# Reading a helical minibinder on a receiver domain

## The starting design and its seat

The target was a bacterial response regulator receiver protein, a member of a family that relays signals through phosphorylation of an aspartate. The binder was a 63-residue minibinder whose two helices, joined by a short loop, both contacted the target.

Target sequence: MAESIRVLLIDDEVLFTESLLKVLRRRGMAVRTAPDGPTGLELLSKEESDVIVLDVRMPGMDGLATFKAIRELDPVTPVIILSGNIDMKEVSEALRMGCDEILLKPCPLDTLVTSIENAYERKCFSMDVAQKE

Starting binder sequence: GLSEKEIEEKIAEYRYESKRKQDALARELLKGGDVTDESYNKYVAEARKIQAEAAKKILALIA

Everything described here, structures and outcomes alike, was computed by predicting each complex and judging its interface; nothing was measured.

The binder sat on a target helix running from Leu15 to Arg27 and on the nearby stretch from Lys105 to Leu109. Binder helix 1 placed Ala26, Arg27 and Leu30 against target Leu15, with Leu30 also reaching Glu18, Ser19 and Lys22. At its edge, binder Lys19 formed a salt bridge with target Glu13.

Binder helix 2 covered the rest. Its Tyr40 nestled among target Ser19, Leu20, Val23 and Leu109, while Asp37 paired with target Arg27. Farther along, Tyr43, Val44 and Ala47 lined target Pro106. The side chains of Asn41, Arg48 and Gln51 hydrogen-bonded to the target backbone at Leu109, Pro106 and Lys105 respectively. This was the first current lead.

## Helix 1 against the target helix

The first variant carried L29F and L30I. Leu29 only grazed target Ser19, whereas Leu30 was a central contact, touching Leu15, Glu18, Ser19 and Lys22. The modelled interface deteriorated, and the current lead stayed unchanged. Neither new side chain was placed with confidence, so the contacts cannot say which mutation mattered. One inference is that isoleucine, though as greasy as leucine, has a different shape that may have suited the site less well.

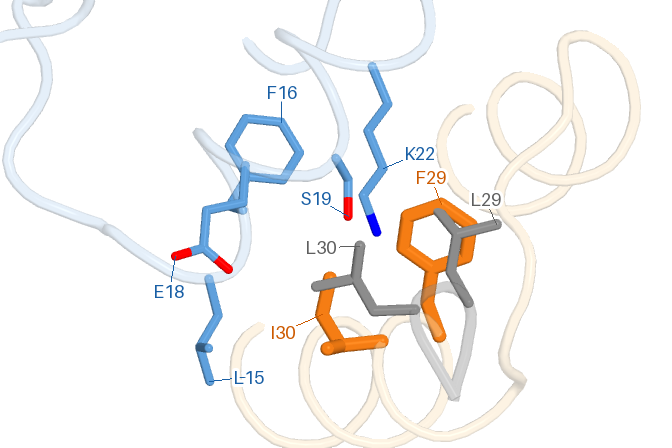
Close-up of L30I and L29F, with the old side chains gray, the new ones orange and target residues Leu15, Phe16, Glu18, Ser19 and Lys22 blue. In every panel, a dashed line is a polar contact in that particular model; the description keeps to bonds found in a majority of the models.

Next came L29P, D37S and Q51E together. Besides the marginal Leu29, this altered Asp37, which paired with target Arg27 and touched Leu109, and Gln51, whose side chain hydrogen-bonded to the backbone of target Lys105. The modelled interface deteriorated greatly, and all three mutations were dropped. The new positions were uncertain. Proline commonly disrupts helices, and serine lacks the charge to pair with Arg27; either could have contributed.

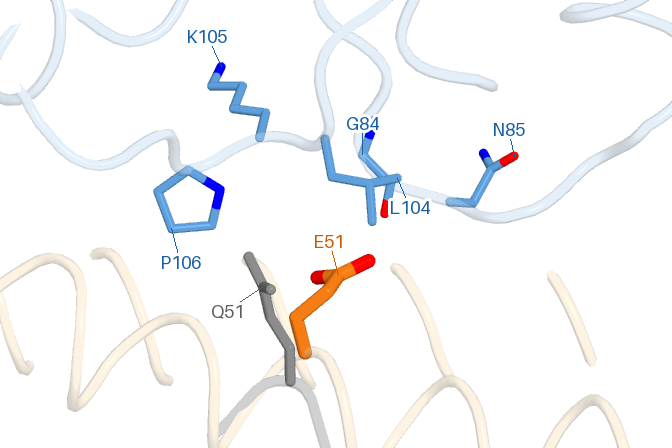
Close-up of Q51E beside target residues Gly84, Asn85, Leu104, Lys105 and Pro106.

Another variant combined R15K, A26S and D34E. Arg15 lay near target Arg57, a like charge; Ala26 touched target Leu15; loop residue Asp34 had no steady partner. The modelled interface held about level, so the current lead was kept. Lys15 made no steady contact, Ser26 still met Leu15, and Glu34 gained a salt bridge with target Arg26. That new charge pair may have been offset by placing a more polar serine against a leucine.

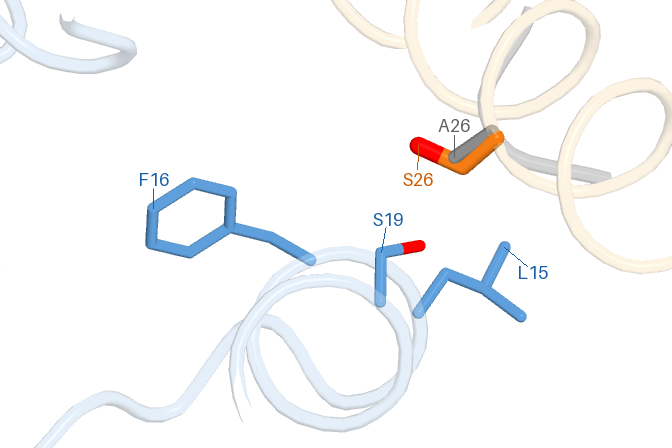
Close-up of A26S beside target residues Leu15, Phe16 and Ser19.

## Helix 2, Arg27 and the Pro106 stretch

R15V, D37E and R48M were then tried together. Arg15 was still near the like-charged Arg57, Asp37 still held target Arg27, and Arg48 touched target Leu104 while its side chain hydrogen-bonded to the backbone of Pro106. The result was a deterioration of the modelled interface, with nothing carried forward. None of the replacements had a dependable position. Methionine cannot offer arginine's hydrogen bonds, which may have weakened the hold near Pro106, but the three effects cannot be separated.

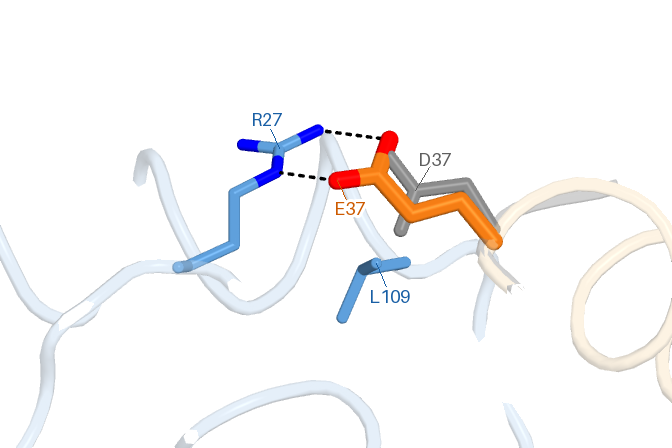
Close-up of D37E beside target residues Arg27 and Leu109.

The following variant kept R48M in a new combination, with L30N and N41V. Leu30 was the broad contact on the target helix, and the side chain of Asn41 hydrogen-bonded to the backbone of target Leu109. This time the modelled interface deteriorated sharply, and the current lead stood. The new side chains were again poorly resolved. A plausible reading is that polarity was introduced where Leu30 had been greasy, and hydrogen bonding removed where Asn41 had supplied it.

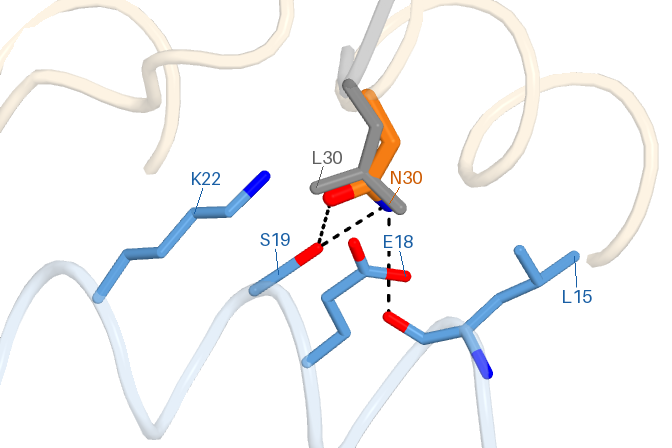
Close-up of L30N beside target residues Leu15, Glu18, Ser19 and Lys22.

## The Leu15 and Phe16 pocket

Two mutations on helix 1 came together here: A26L, at a small residue touching target Leu15, and L30Y, at the side chain spanning Leu15 to Lys22. The modelled interface improved, and both entered the current lead. Leu26 now reached Phe16 as well as Leu15, while Tyr30 kept only Leu15 and Glu18. Tyr40 also shifted towards Phe16 and its side chain gained a hydrogen bond to the backbone of Cys107. The larger greasy surface of Leu26 may have helped, though the pair was not separated.

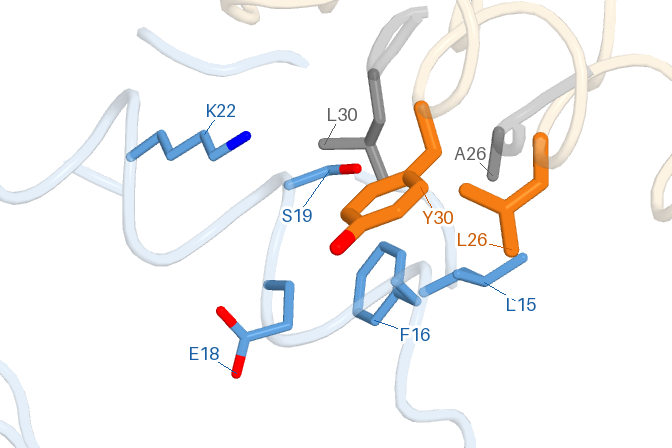
Close-up of L30Y and A26L beside target residues Leu15, Phe16, Glu18, Ser19 and Lys22.

From that lead, D23N, Y30L and A63Q were tested. Asp23 sat near target Glu13, a like charge; Tyr30 touched Leu15 and Glu18; Ala63 had no steady contact. The modelled interface improved again, and all three were carried forward, returning position 30 to leucine. Leu30 recovered Ser19 and Lys22, and Gly33's backbone regained its hydrogen bond to Lys22. Asn23 merely brushed Leu15, and Gln63 touched nothing steadily. Removing a negative charge beside Glu13 may have contributed alongside the restored leucine.

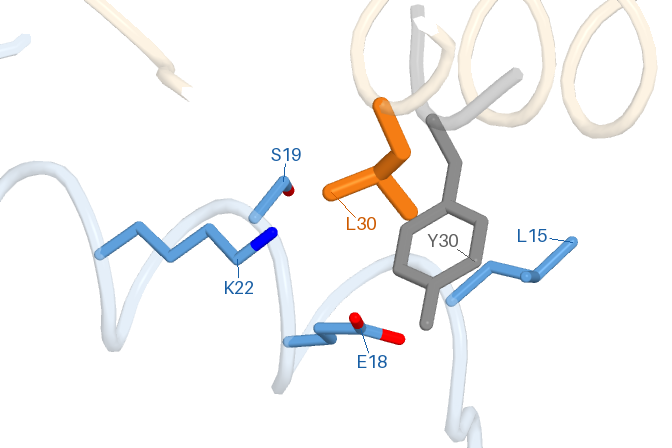
Close-up of Y30L beside target residues Leu15, Glu18, Ser19 and Lys22.

R20Q and A47V followed. Arg20 had no steady target contact, while Ala47 rested on target Pro106. The modelled interface deteriorated, leaving the current lead in place. Val47 still met Pro106 and Gln20 remained without a partner, but nearby Tyr43 lost its contact with target Phe16. The bulk of valine may have disturbed the fit there, although R20Q cannot be ruled out.

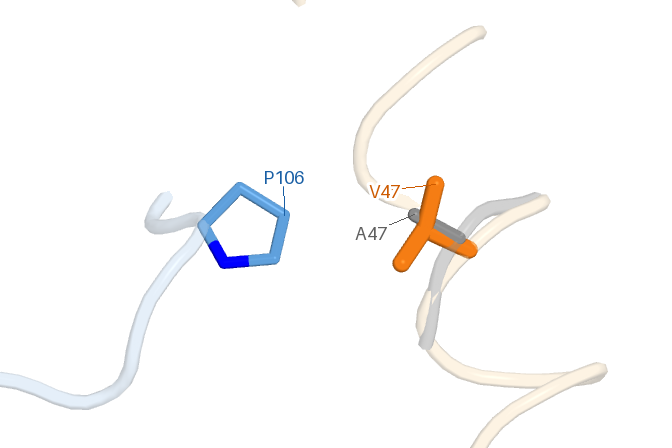
Close-up of A47V beside target residue Pro106.

## The loop and the edge near Glu13

V35L and Y43N addressed the loop and helix 2 at once. Val35 touched target Lys22, and its backbone hydrogen-bonded to Arg26; Tyr43 met target Phe16 and Pro106. The modelled interface deteriorated, so neither mutation was retained. Leu35 actually spread onto Ser19 and Val23 and kept the backbone bond, but Asn43 had no steady contact. Losing an aromatic side chain from a greasy site is the likelier cost, though the pairing leaves V35L unjudged.

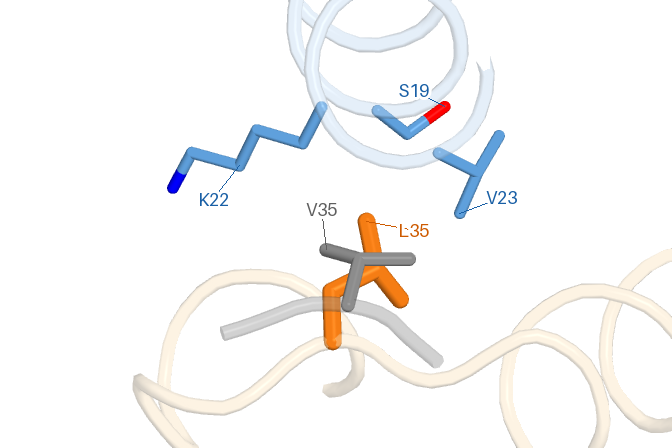
Close-up of V35L beside target residues Ser19, Lys22 and Val23.

Three helix 1 mutations were then combined: L26E, R27Q and L30F. Leu26 touched target Leu15 and Phe16, Arg27 just grazed Leu15, and Leu30 spanned Leu15, Glu18, Ser19 and Lys22. A large deterioration of the modelled interface followed, and the current lead was unchanged. Glu26 ended up near Glu13, a like charge, and Phe30 kept only Leu15 and Ser19. Gln27 did rest on Leu15. Exchanging a greasy contact for negative charge near Glu13 offers a reasonable explanation for part of the loss.

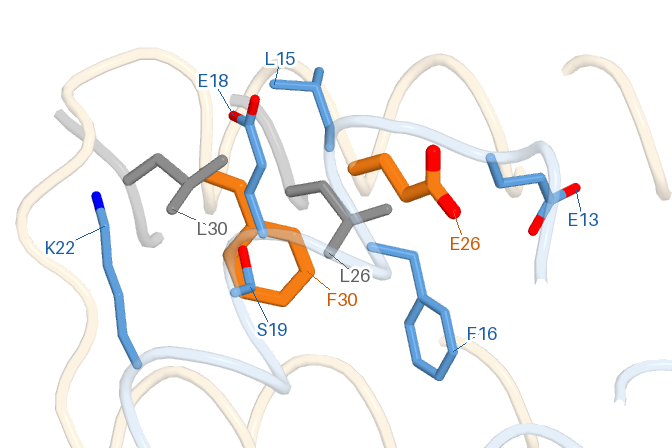
Close-up of L30F and L26E beside target residues Glu13, Leu15, Phe16, Glu18, Ser19 and Lys22.

With K19N, R27V and T36Q, the variant changed the salt bridge from Lys19 to target Glu13, the light touch of Arg27 on Leu15, and the contact of Thr36 with target Arg26. The modelled interface came out worse, and all three were discarded. Asn19 had no steady contact, Val27 still only grazed Leu15, and Gln36 made slight contact with Val23 and Arg26. Loss of the positive charge facing Glu13 is the plainest candidate, though not an isolated cause.

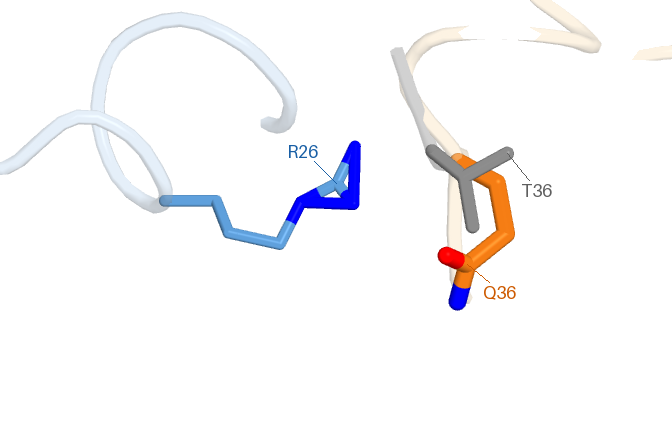
Close-up of T36Q beside target residue Arg26.

## Side chains across both helices

L29W and R48K made up the next variant. Leu29 lay at the margin near target Ser19; Arg48 touched Leu104, and its side chain hydrogen-bonded to the backbone of Pro106. The modelled interface deteriorated heavily, and the current lead remained. Neither replacement settled into a trustworthy position. Tryptophan's bulk may have been hard to accommodate, but the contacts do not settle the matter.

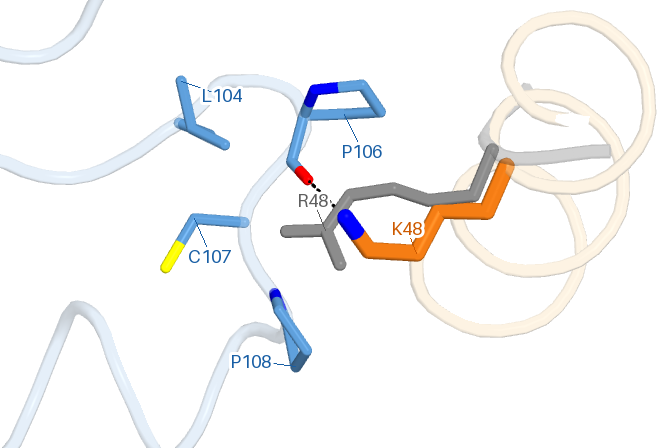
Close-up of R48K beside target residues Leu104, Pro106, Cys107 and Pro108.

L26R, D34E and N41Y were introduced together. In the current lead, Leu26 sat against Leu15 and Phe16, Asp34 formed a salt bridge with target Arg26, and Asn41's side chain hydrogen-bonded to the backbone of Leu109. Again the modelled interface lost a great deal, and no mutation was kept. The new contacts were not resolved with confidence. Putting a charged arginine in Leu26's greasy setting may have been costly; the other two contributions remain unknown.

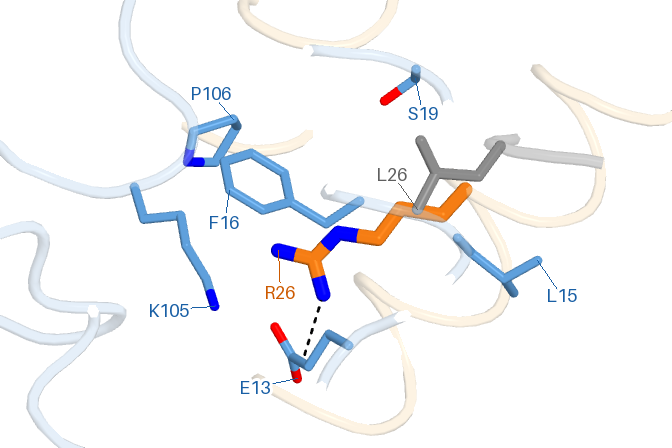
Close-up of L26R beside target residues Glu13, Leu15, Phe16, Ser19, Lys105 and Pro106.

R27W, D37W and Y40H reshaped the middle of the binder. Arg27 grazed Leu15, Asp37 paired with target Arg27, and Tyr40 filled the space among Ser19, Leu20, Val23 and Leu109. The modelled interface deteriorated greatly, with the current lead again preserved. All three new side chains had uncertain positions. Tryptophan at 37 could not replace aspartate's negative charge, which may have mattered, but the joint change prevents a firm assignment.

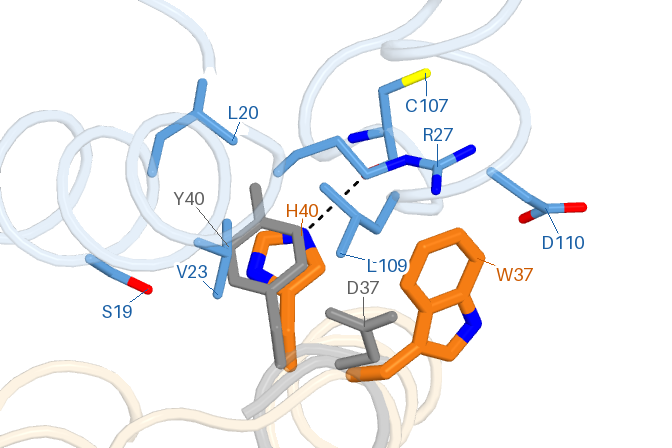
Close-up of Y40H and D37W beside target residues Ser19, Leu20, Val23, Arg27, Cys107, Leu109 and Asp110.

Another combination, K19H, Y43F and Q51R, touched three established contacts: Lys19 with Glu13, Tyr43 with Phe16 and Pro106, and Gln51's side chain with the backbone of Lys105. The modelled interface deteriorated, and the mutations went no further. His19 hydrogen-bonded to Glu13, and Phe43 kept both neighbours. Arg51 gained a hydrogen bond to the backbone of Gly84 and met Pro106, yet its positive charge lay close to Lys105. That repulsion may have outweighed the added contacts.

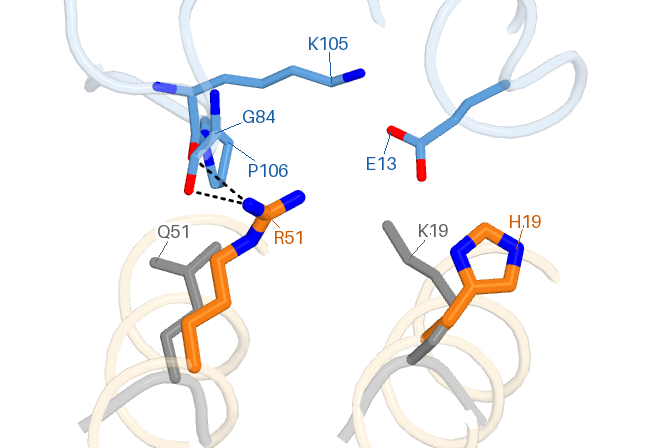
Close-up of Q51R and K19H beside target residues Glu13, Gly84, Lys105 and Pro106.

L30Y returned, now with A47S. Leu30 spanned Leu15 to Lys22, and Ala47 rested on Pro106. The modelled interface deteriorated, so leucine and alanine stayed in the current lead. Tyr30 again kept only Leu15 and Glu18, while Ser47 still met Pro106. Asp37 gained a salt bridge with Arg26, which evidently did not compensate. Tyrosine's narrower set of contacts is a likely factor, with A47S as a possible partner in the loss.

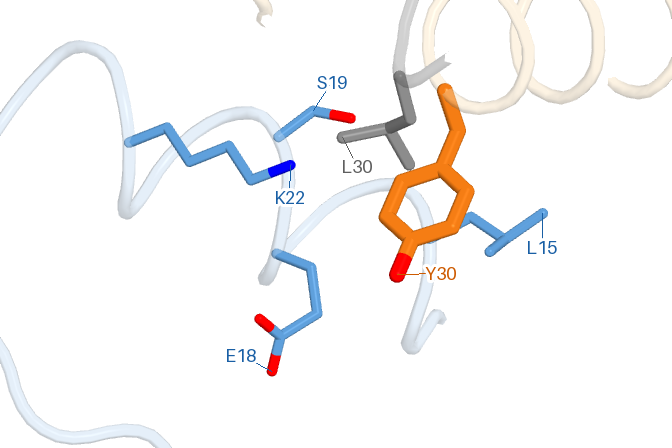
Close-up of L30Y beside target residues Leu15, Glu18, Ser19 and Lys22.

K19R and D37F altered both charged anchors. Lys19 paired with target Glu13, and Asp37 with target Arg27 while touching Leu109. The modelled interface deteriorated markedly, and neither mutation was adopted. Arg19 barely reached Glu13. Phe37 lay against Arg26, Arg27 and Leu109, but without a negative charge it could not form the former salt bridge, a probable contributor to the loss.

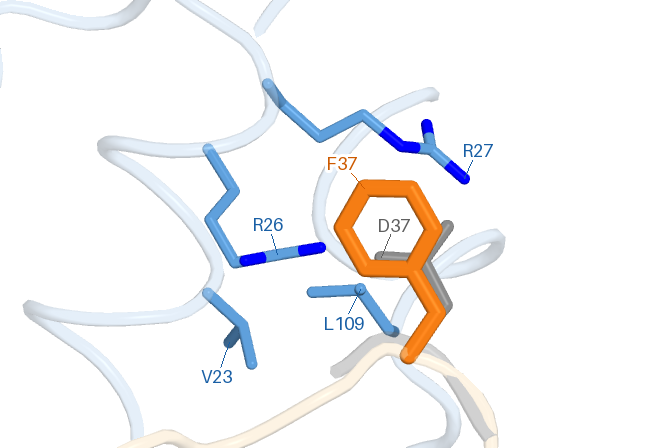
Close-up of D37F beside target residues Val23, Arg26, Arg27 and Leu109.

S39G, N41D and R48Q changed helix 2. Ser39 had no steady contact; the side chains of Asn41 and Arg48 hydrogen-bonded to the target backbone at Leu109 and Pro106, and Arg48 also touched Leu104. The modelled interface improved, and all three mutations joined the current lead. Asp41 and Gln48 retained those backbone hydrogen bonds, although Gln48 gave up Leu104. Retaining polar side chains that could still make these bonds may have helped, but the contacts do not explain the gain itself.

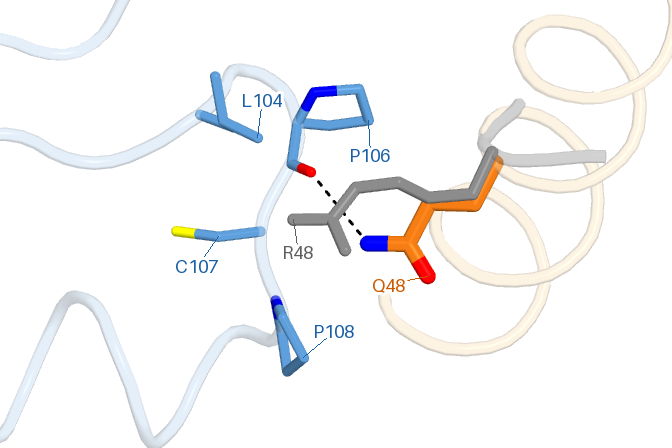
Close-up of R48Q beside target residues Leu104, Pro106, Cys107 and Pro108.

This lead was the overall best, with a modelled interface far better than the start's. It differed by D23N, A26L, S39G, N41D, R48Q and A63Q.

Final binder sequence: GLSEKEIEEKIAEYRYESKRKQNALLRELLKGGDVTDEGYDKYVAEAQKIQAEAAKKILALIQ

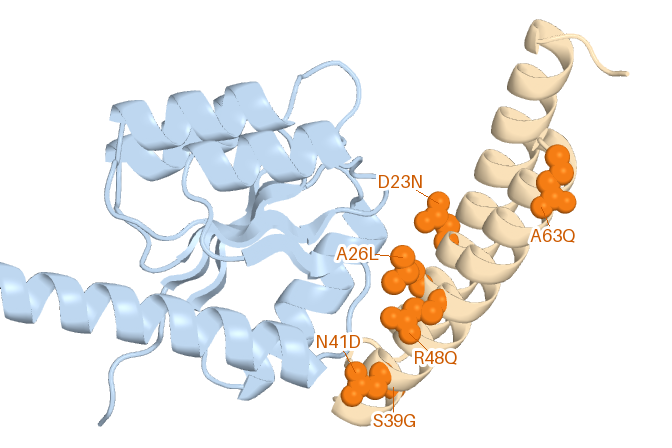
The whole final complex, with the target pale blue, the binder pale orange and the side chains that differ from the start shown as orange spheres.

## What this target wants from a binder

The predictions favor a greasy center on helix 1: leucine at 26 and 30, facing target Leu15 and Phe16. Polar or charged replacements there accompanied losses, as did other greasy or aromatic choices at 30, except when L30Y arrived with A26L. At the edge, lysine at 19 suits Glu13, and avoiding a negative charge at 23 seems sensible, though D23N was never tested alone.

On helix 2, the predictions favor aspartate at 37 for Arg27, and tyrosine at 40 and 43 for the greasy surfaces around them. Small alanine at 47 appears suited to Pro106. Polar side chains at 41, 48 and 51 can hold the target backbone, with aspartate, glutamine and glutamine present in the best design. Polarity alone is not enough: R48K, Q51E and Q51R all appeared in losing combinations.

It also seems wise to avoid proline or large aromatics at 29, and to keep the loop's Gly33, Asp34 and Val35, which meet Lys22 and Arg26. Because every variant combined mutations, these are leanings for each position, not isolated effects, and whether any of these designs binds remains unknown.